# A minibinder for a Paramecium ubiquitin-like domain-containing protein

Target sequence: MSKGFSLNFKNANVMTFEQENDLFAGQSIKLKFQLEESQYDLEFKVGQDVEWAKKCVAEKIDCGRNDFDLIFDGKIMPEFFSLNDIKNLKDQSIIEIRMKK

Starting binder sequence: SNEAAVAREFGGRPFTLAEVRRTTRRMAKEMLARAGVDVDLDDLSYWAAKEKLARELYPLAVEFLPERGLLVEEPQ

In silico complex, binder last:
């Protein structure tokens, strides 16, 4: 891949996506995912998105990522949000796993 | 092209950086779906491709928006 003449991000006033993720991904957040009687404790970086969190939860409960929603504060967690963007989400927050159908 | 997709997506209203991040993630997923790489695929190729494409789109958007006065601060 040859470099474009207009793509020198080291001199930009605005951070790249990778740089932004590195700054926020270094902070850890522990979350508690509840499905009925079971609880699954998982750790993430705050810069990771909800889609990734759903992947990790899906692996723990042995189902498809699209088989459930994650519910926090009464709302479905939107899959493209970073964990740091979810209002009121903090360390040890409790998240409901809600199976679809 | 990626530049055309960015102009189409980001040319109509102001965006915060958080909105750019979410939008480029959505764009990447949609572009992959059109290319036959579906979000329902449970392998590393989807995750790697989405990450790579979102990383390509994001800097284009953050360059595009300020030139037009469309990059704004998050509300407090």
């Amino acid at each position: 891949m040859s470099k474009g003449f207009s793509l020198n991000f080291k001199n930009a006033n605005v951070m790249t996506f990778e740089q932004e993720n590195d700054l926020f991904a270094g902070q850890s957040i522990k979350l508690k995912f509840q499905l009925e009687e079971s609880q699954y404790d998982l750790e993430f970086k705050v810069g990771q998105d909800v889609e990734w969190a759903k992947k990790c939860v899906a692996e723990k409960i042995d189902c498809g990522r699209n088989d459930f929603d994650l519910i926090f504060d009464g709302k479905i967690m939107p899959e493209f949000f970073s964990l740091n963007d979810i209002k009121n989400l903090k360390d040890q927050s409790i998240i409901e796993i809600r199976m679809k159908k | 092209s990626n530049e055309a997709a960015v102009a189409r997506e980001f040319g109509g209203r102001p965006f915060t950086l958080a909105e750019v991040r979410r939008t480029t993630r959505r764009m990447a997923k949609e572009m992959l779906a059109r290319a036959g790489v579906d979000v329902d695929l449970d392998d590393l190729s989807y995750w790697a491709a989405k990450e790579k494409l979102a990383r390509e789109l994001y800097p284009l958007a953050v360059e595009f928006l300020p030139e037009r006065g469309l990059l704004v601060e998050e509300p407090q």

Structures and binding outcomes alike were computed from a model of the interface, and none was measured.

## The helical face

I'd call the binder's first variant, R21->E + Y46->N, a predicted loser for binding the target. R21 had formed salt bridges with target E20 and D85, and Y46 had hydrogen-bonded to target E51. The variant found no reliable pose. Glutamate probably repelled arginine's acidic partners, though either substitution could have been responsible. The starting design remained the incumbent, our best so far.

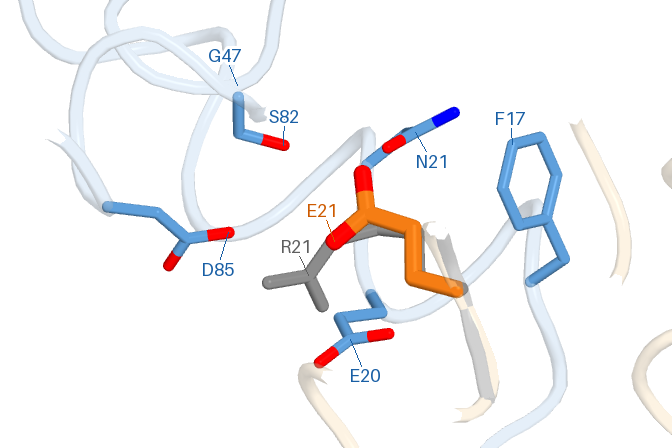
R21->E overlaid on the earlier pose near target E20 and D85, with the old side chain gray, the new one orange and target residues blue. Dashes in these pictures mark polar contacts in a single prediction; only those that persist from model to model count as bonds in the text.

For R26->K + Y58->W, predicted binding was steady. Lysine lay against target F80, as arginine had. In a shifted pose, tryptophan traded tyrosine's hydrogen bond to target E20 for bonds to the target backbone at M15 and T16, apparently an even exchange. Neither substitution was kept.

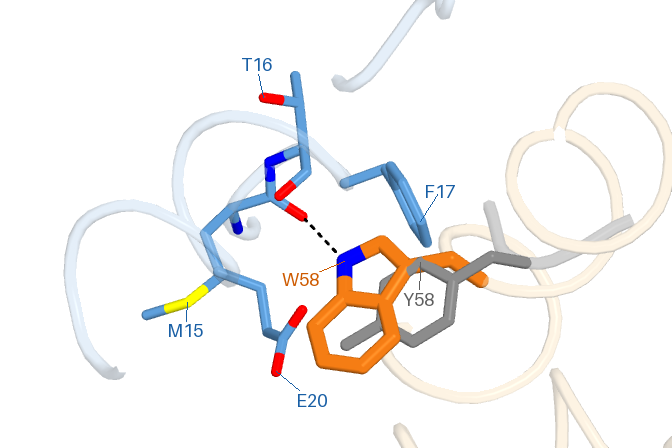
Y58->W beside target M15, T16, F17 and E20.

Our calculations indicated that R22->V + W47->N disfavored complex formation. R22 had touched target F80 and F81 and paired with target D85, while W47 had nestled among target E51, W52, K55 and R65. Both replacements offered less surface, which may be why no convincing pose emerged.

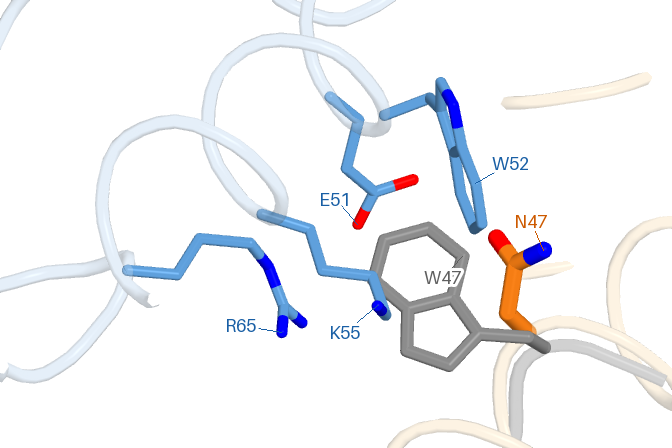
W47->N overlaid on the earlier pose, with target E51, W52, K55 and R65.

According to the prediction, the W47->D variant bound worse than the incumbent. This substitution alone left the pose uncertain. I suspect a short, charged side chain was a poor partner for target W52, especially with acidic target E51 nearby.

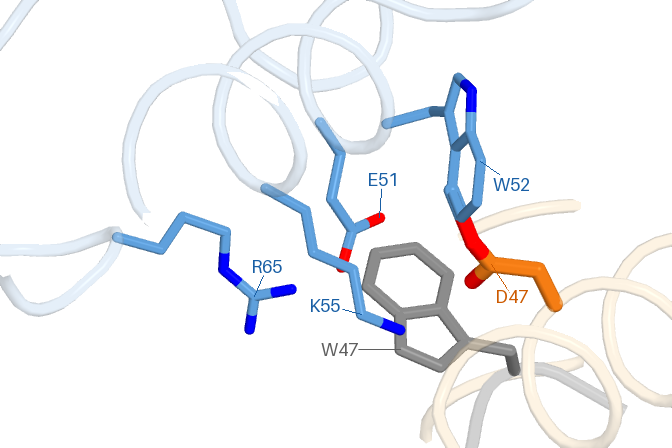
W47->D among target E51, W52, K55 and R65.

I'd count R21->I + P59->F as a loser for predicted binding. Isoleucine could not reproduce R21's salt bridges, and phenylalanine added bulk where proline had touched target F9. Without a dependable pose, the contacts could not tell us which mattered.

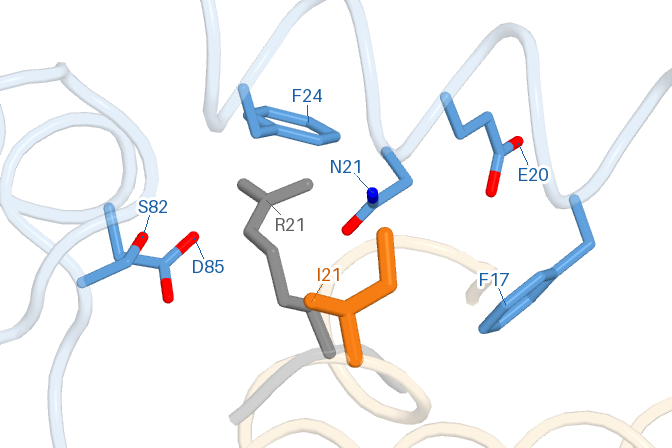
R21->I near target F17, E20 and D85.

For R25->H + R26->D, computed binding was lower, and the pose was unresolved. On helix 2, R25 had paired with target D49 and hydrogen-bonded to the target's S82 and F80 backbone, while R26 had rested on that same phenylalanine. Losing that reach and positive charge plausibly suited this acidic surface poorly.

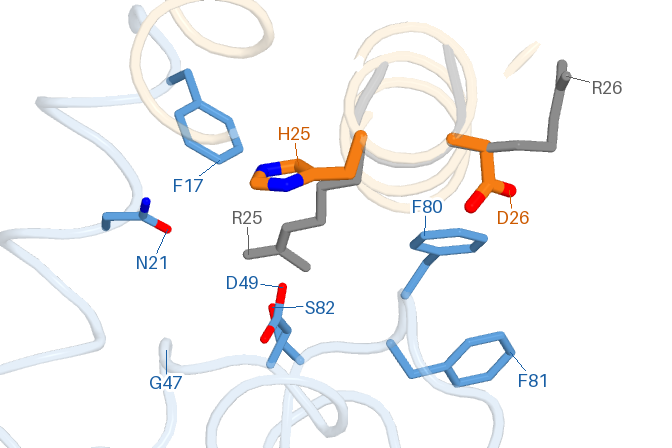
R25->H + R26->D overlaid on the earlier pose, with target D49, F80 and S82.

Our calculations indicated that W47->F strongly favored complex formation, and it became the incumbent. On helix 3, phenylalanine kept tryptophan's target neighbors, E51, W52, K55 and R65. Meanwhile, target R65 gained a salt bridge from binder D43 and contact with binder Y46. Perhaps the smaller ring preserved the aromatic packing while letting its surroundings settle closer.

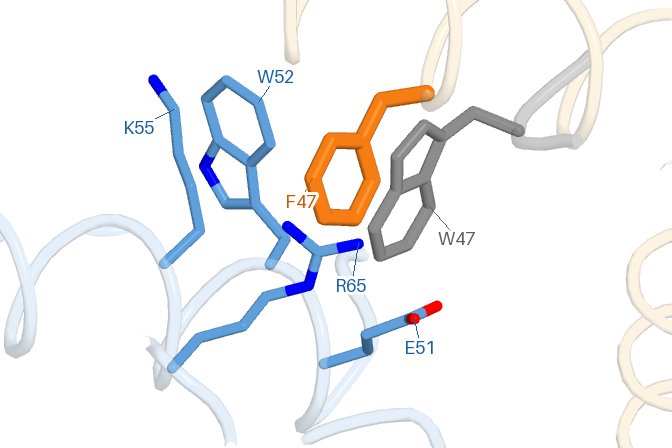
W47->F among target E51, W52, K55 and R65.

According to the prediction, R22->A + Y58->R bound better than the incumbent, and both substitutions were carried forward. Alanine still touched target F80 and F81 but gave up the salt bridge to target D85, which binder A18 now contacted in a shifted pose. R58 lost tyrosine's contact with target F17. These contacts did not readily explain the gain.

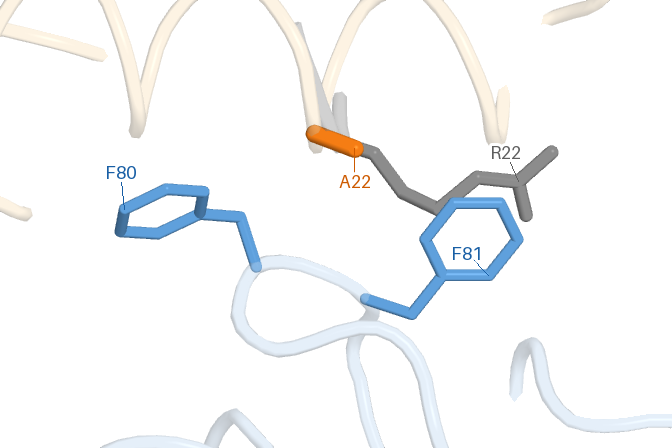
R22->A beside target F80 and F81, with the old binder overlaid on the new pose.

## The loop and its flanking helices

I'd call L41->S + E63->A a predicted winner, and it took over as incumbent. Neither original residue had made lasting target contact, nor did A63. But the pose moved, and the binder's loop backbone at V39, D40 and S41 now hydrogen-bonded to target R65. That suggested a better-seated loop, although serine's contribution was never isolated.

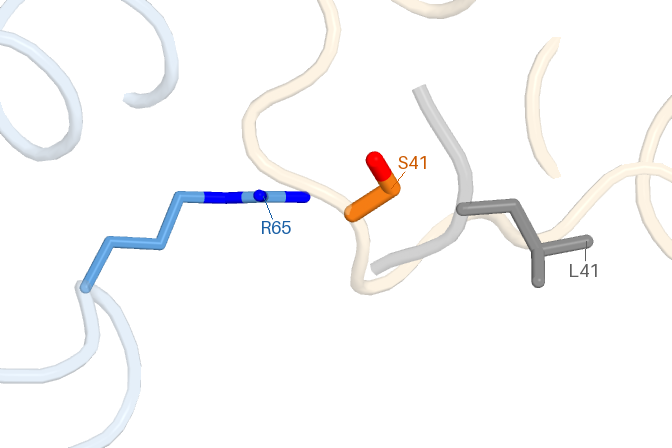
L41->S beside target R65, with the old binder overlaid on the new pose.

For K29->S, modelled binding was lower. Serine on helix 2 still touched target F80 but lost lysine's salt bridges to target E51 and E79. As the pose shifted, binder V39 and D40 also lost their backbone bonds to target R65. A long, positive side chain seemed useful here, despite lying near that arginine.

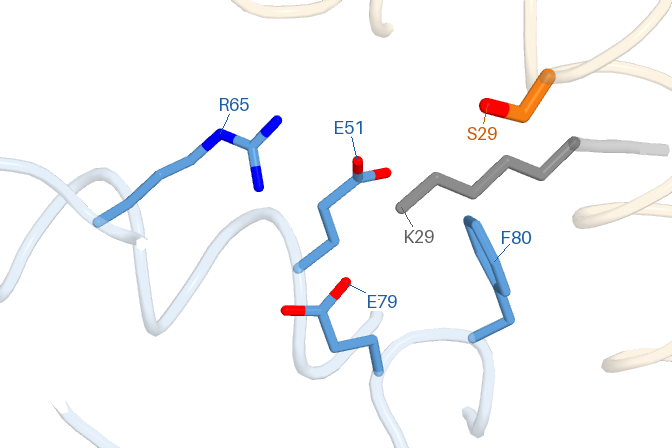
K29->S with target E51, R65, E79 and F80.

Our calculations indicated that R55->A + R58->P strongly disfavored complex formation. In the incumbent, R55 had touched target F5 and paired with target D22, and R58 had come to rest against target F17. The pose changed, and neither replacement held a contact. Proline, lacking a backbone hydrogen-bond donor, may also have distorted helix 3.

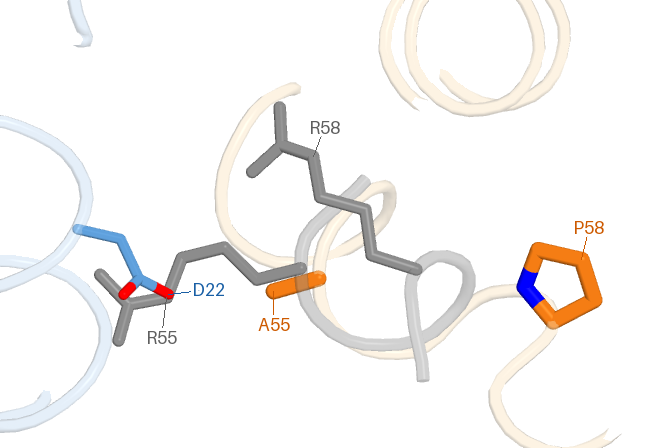
R55->A + R58->P near target D22, with the old binder overlaid on the new pose.

According to the prediction, D40->S + E51->R bound about as well as the incumbent, which stayed. Serine kept the backbone bond to target R65 but lost a hydrogen bond to target N66. Arginine removed a like-charge pairing with target D49 without finding a partner. The effects may have been small or offsetting.

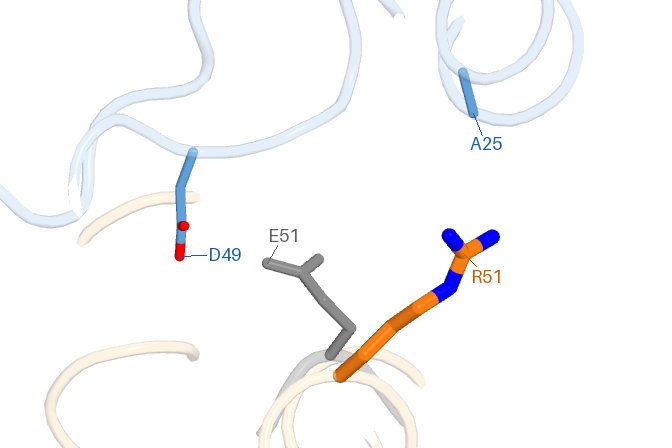
Binder E51->R near target A25 and D49.

I'd call L44->Q neutral for predicted binding, and it was not retained. Early in helix 3, glutamine leaned on target W52 just as leucine had, so this contact apparently tolerated a polar side chain of similar size.

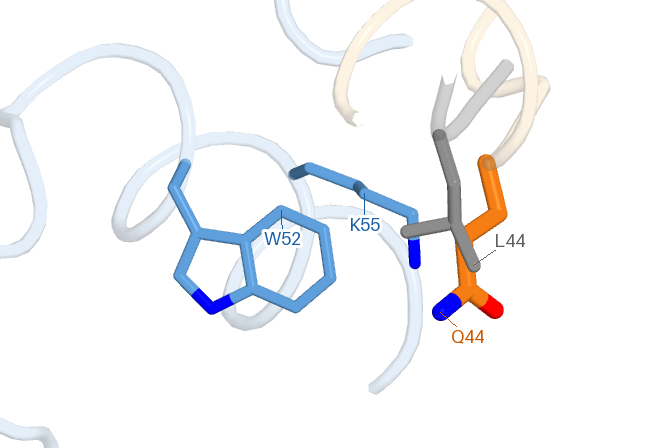
L44->Q beside target W52 and K55.

For A22->R + V39->D, predicted binding was far lower. The restored arginine touched target F80 and F81 without regaining its bridge to target D85. In the loop, aspartate paired with target R65 and hydrogen-bonded to target N66, but sat near acidic target E51. The pose shifted, and binder positions 39 and 40 lost their backbone bonds to target R65. New salt bridges evidently guaranteed nothing, though neither substitution could be blamed alone.

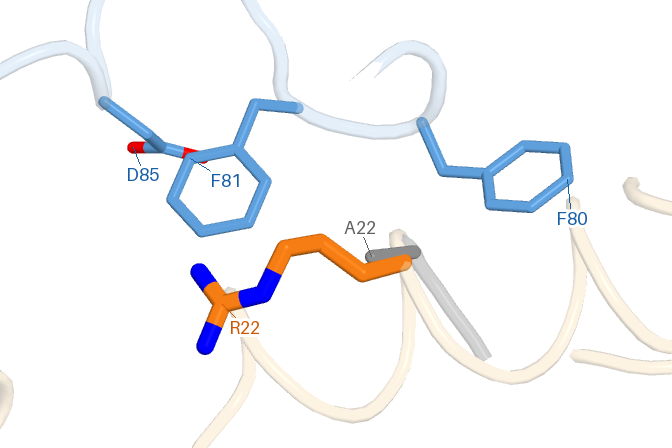
A22->R near target F80, F81 and D85, with the old binder overlaid on the new pose.

## Charged and aromatic positions along the helices

Our calculations indicated that E56->K was neutral toward complex formation, so the incumbent stood. Neither side chain consistently reached the target from helix 3, which probably explained why reversing the charge mattered so little.

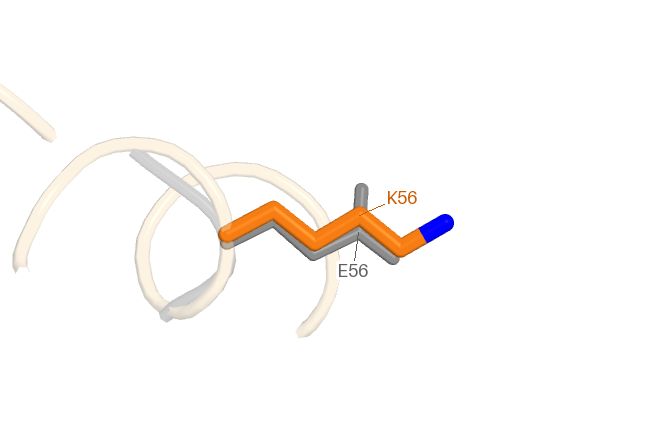
E56->K, with the old binder overlaid on the new pose and no target residue close enough to draw.

According to the prediction, R55->D bound much like the incumbent, and it was set aside. Aspartate gave up both the contact with target F5 and the salt bridge to target D22. Since those appeared dispensable, proline became the likelier cause of the earlier R55->A + R58->P loss.

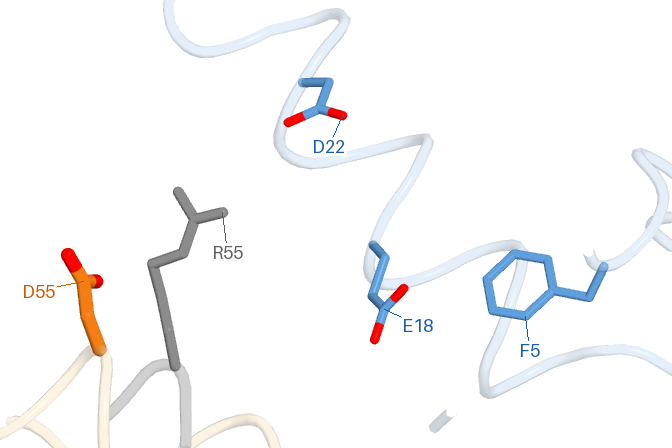
R55->D with target F5, E18 and D22.

I'd rate R21->F + K50->R neutral for modelled binding, and neither was adopted. Phenylalanine lost the bridge to target D85 and only grazed target F80, while R50 preserved lysine's bridges to target D49 and E51. In the altered pose, binder K29 also let go of target E79 without evident cost.

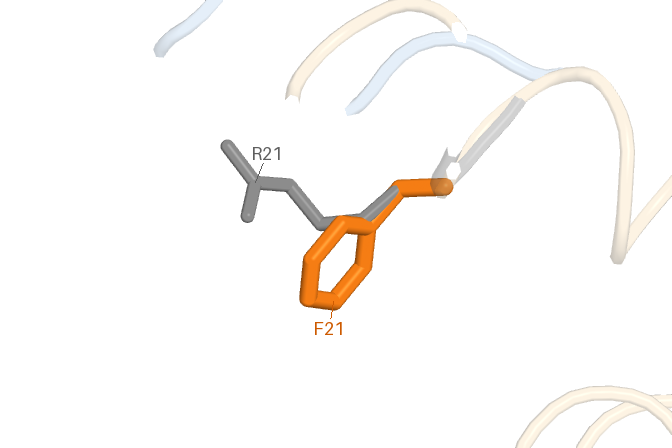
R21->F, with the old binder overlaid on the new pose and no target residue within drawing range.

For K29->R + K52->H, computed binding was steady, leaving the incumbent in place. As the pose shifted, arginine kept the contact with target F80 and the bridge to target E51, but lost target E79. Binder position 52 had no stable partner either way. Taken with the K29->S result, this suggested that target E51 was the more valuable acid to reach.

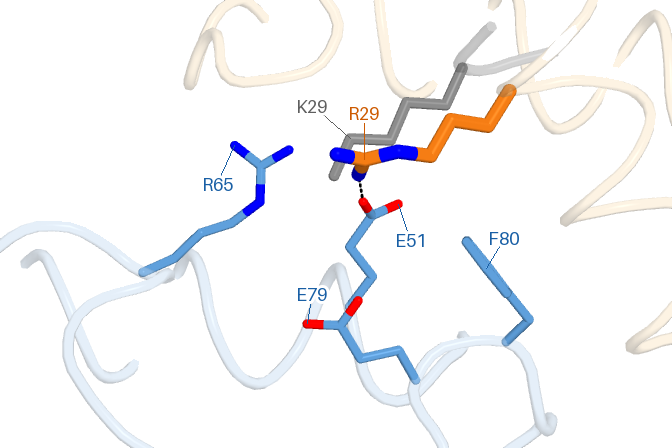
K29->R with target E51, R65, E79 and F80.

Our calculations indicated that F47->K + E51->L strongly disfavored complex formation. Of phenylalanine's neighbors, lysine retained only target W52, while leucine met target D22 and L23. The binder moved, and its R25 lost bonds to target G47, D49 and S82. Losing the ring was a plausible cause, consistent with W47->D, but leucine may have contributed.

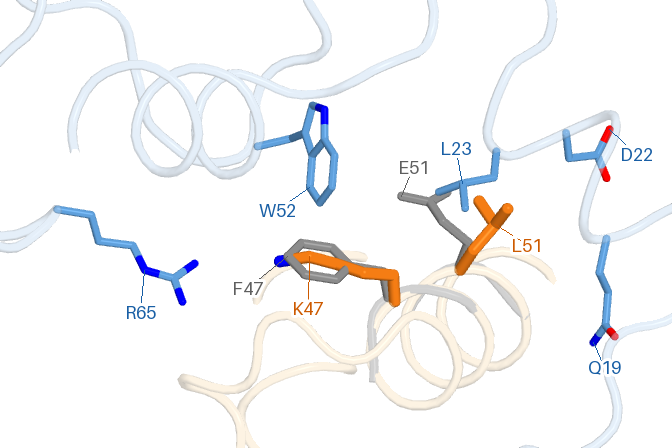
F47->K + E51->L with target D22, L23, W52 and R65, the old binder overlaid on the new pose.

## The interface as a whole

The best design overall carried R22->A + L41->S + W47->F + Y58->R + E63->A, and was predicted to bind far better than the start.

Its sequence: SNEAAVAREFGGRPFTLAEVRATTRRMAKEMLARAGVDVDSDDLSYFAAKEKLARELRPLAVAFLPERGLLVEEPQ

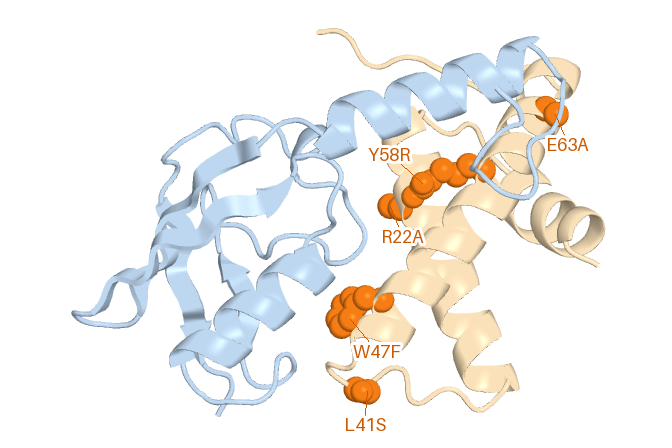
The final complex, with the target pale blue, the binder pale orange and side chains that differ from the start as orange spheres.

So what did this target want? Most clearly, the predictions favored an aromatic ring at binder position 47, phenylalanine over tryptophan, against target E51, W52, K55 and R65. They also favored long, positive side chains facing target D49 and E51: arginine at binder position 25, and lysine or arginine at 29 and 50. Of those, only position 29 was tested alone, and 50 was never tried without its charge. Paired substitutions supported a small residue at binder position 22, beside target F80 and F81, and serine at 41, in a loop offering its backbone to target R65.

Binder positions 44, 55 and 56 tolerated the single substitutions tried. The predictions argued against polar or charged replacements for the ring at 47 and against shortening 29 to serine. More tentatively, they discouraged acids at binder positions 21, 26 and 39, and proline at 58 within helix 3.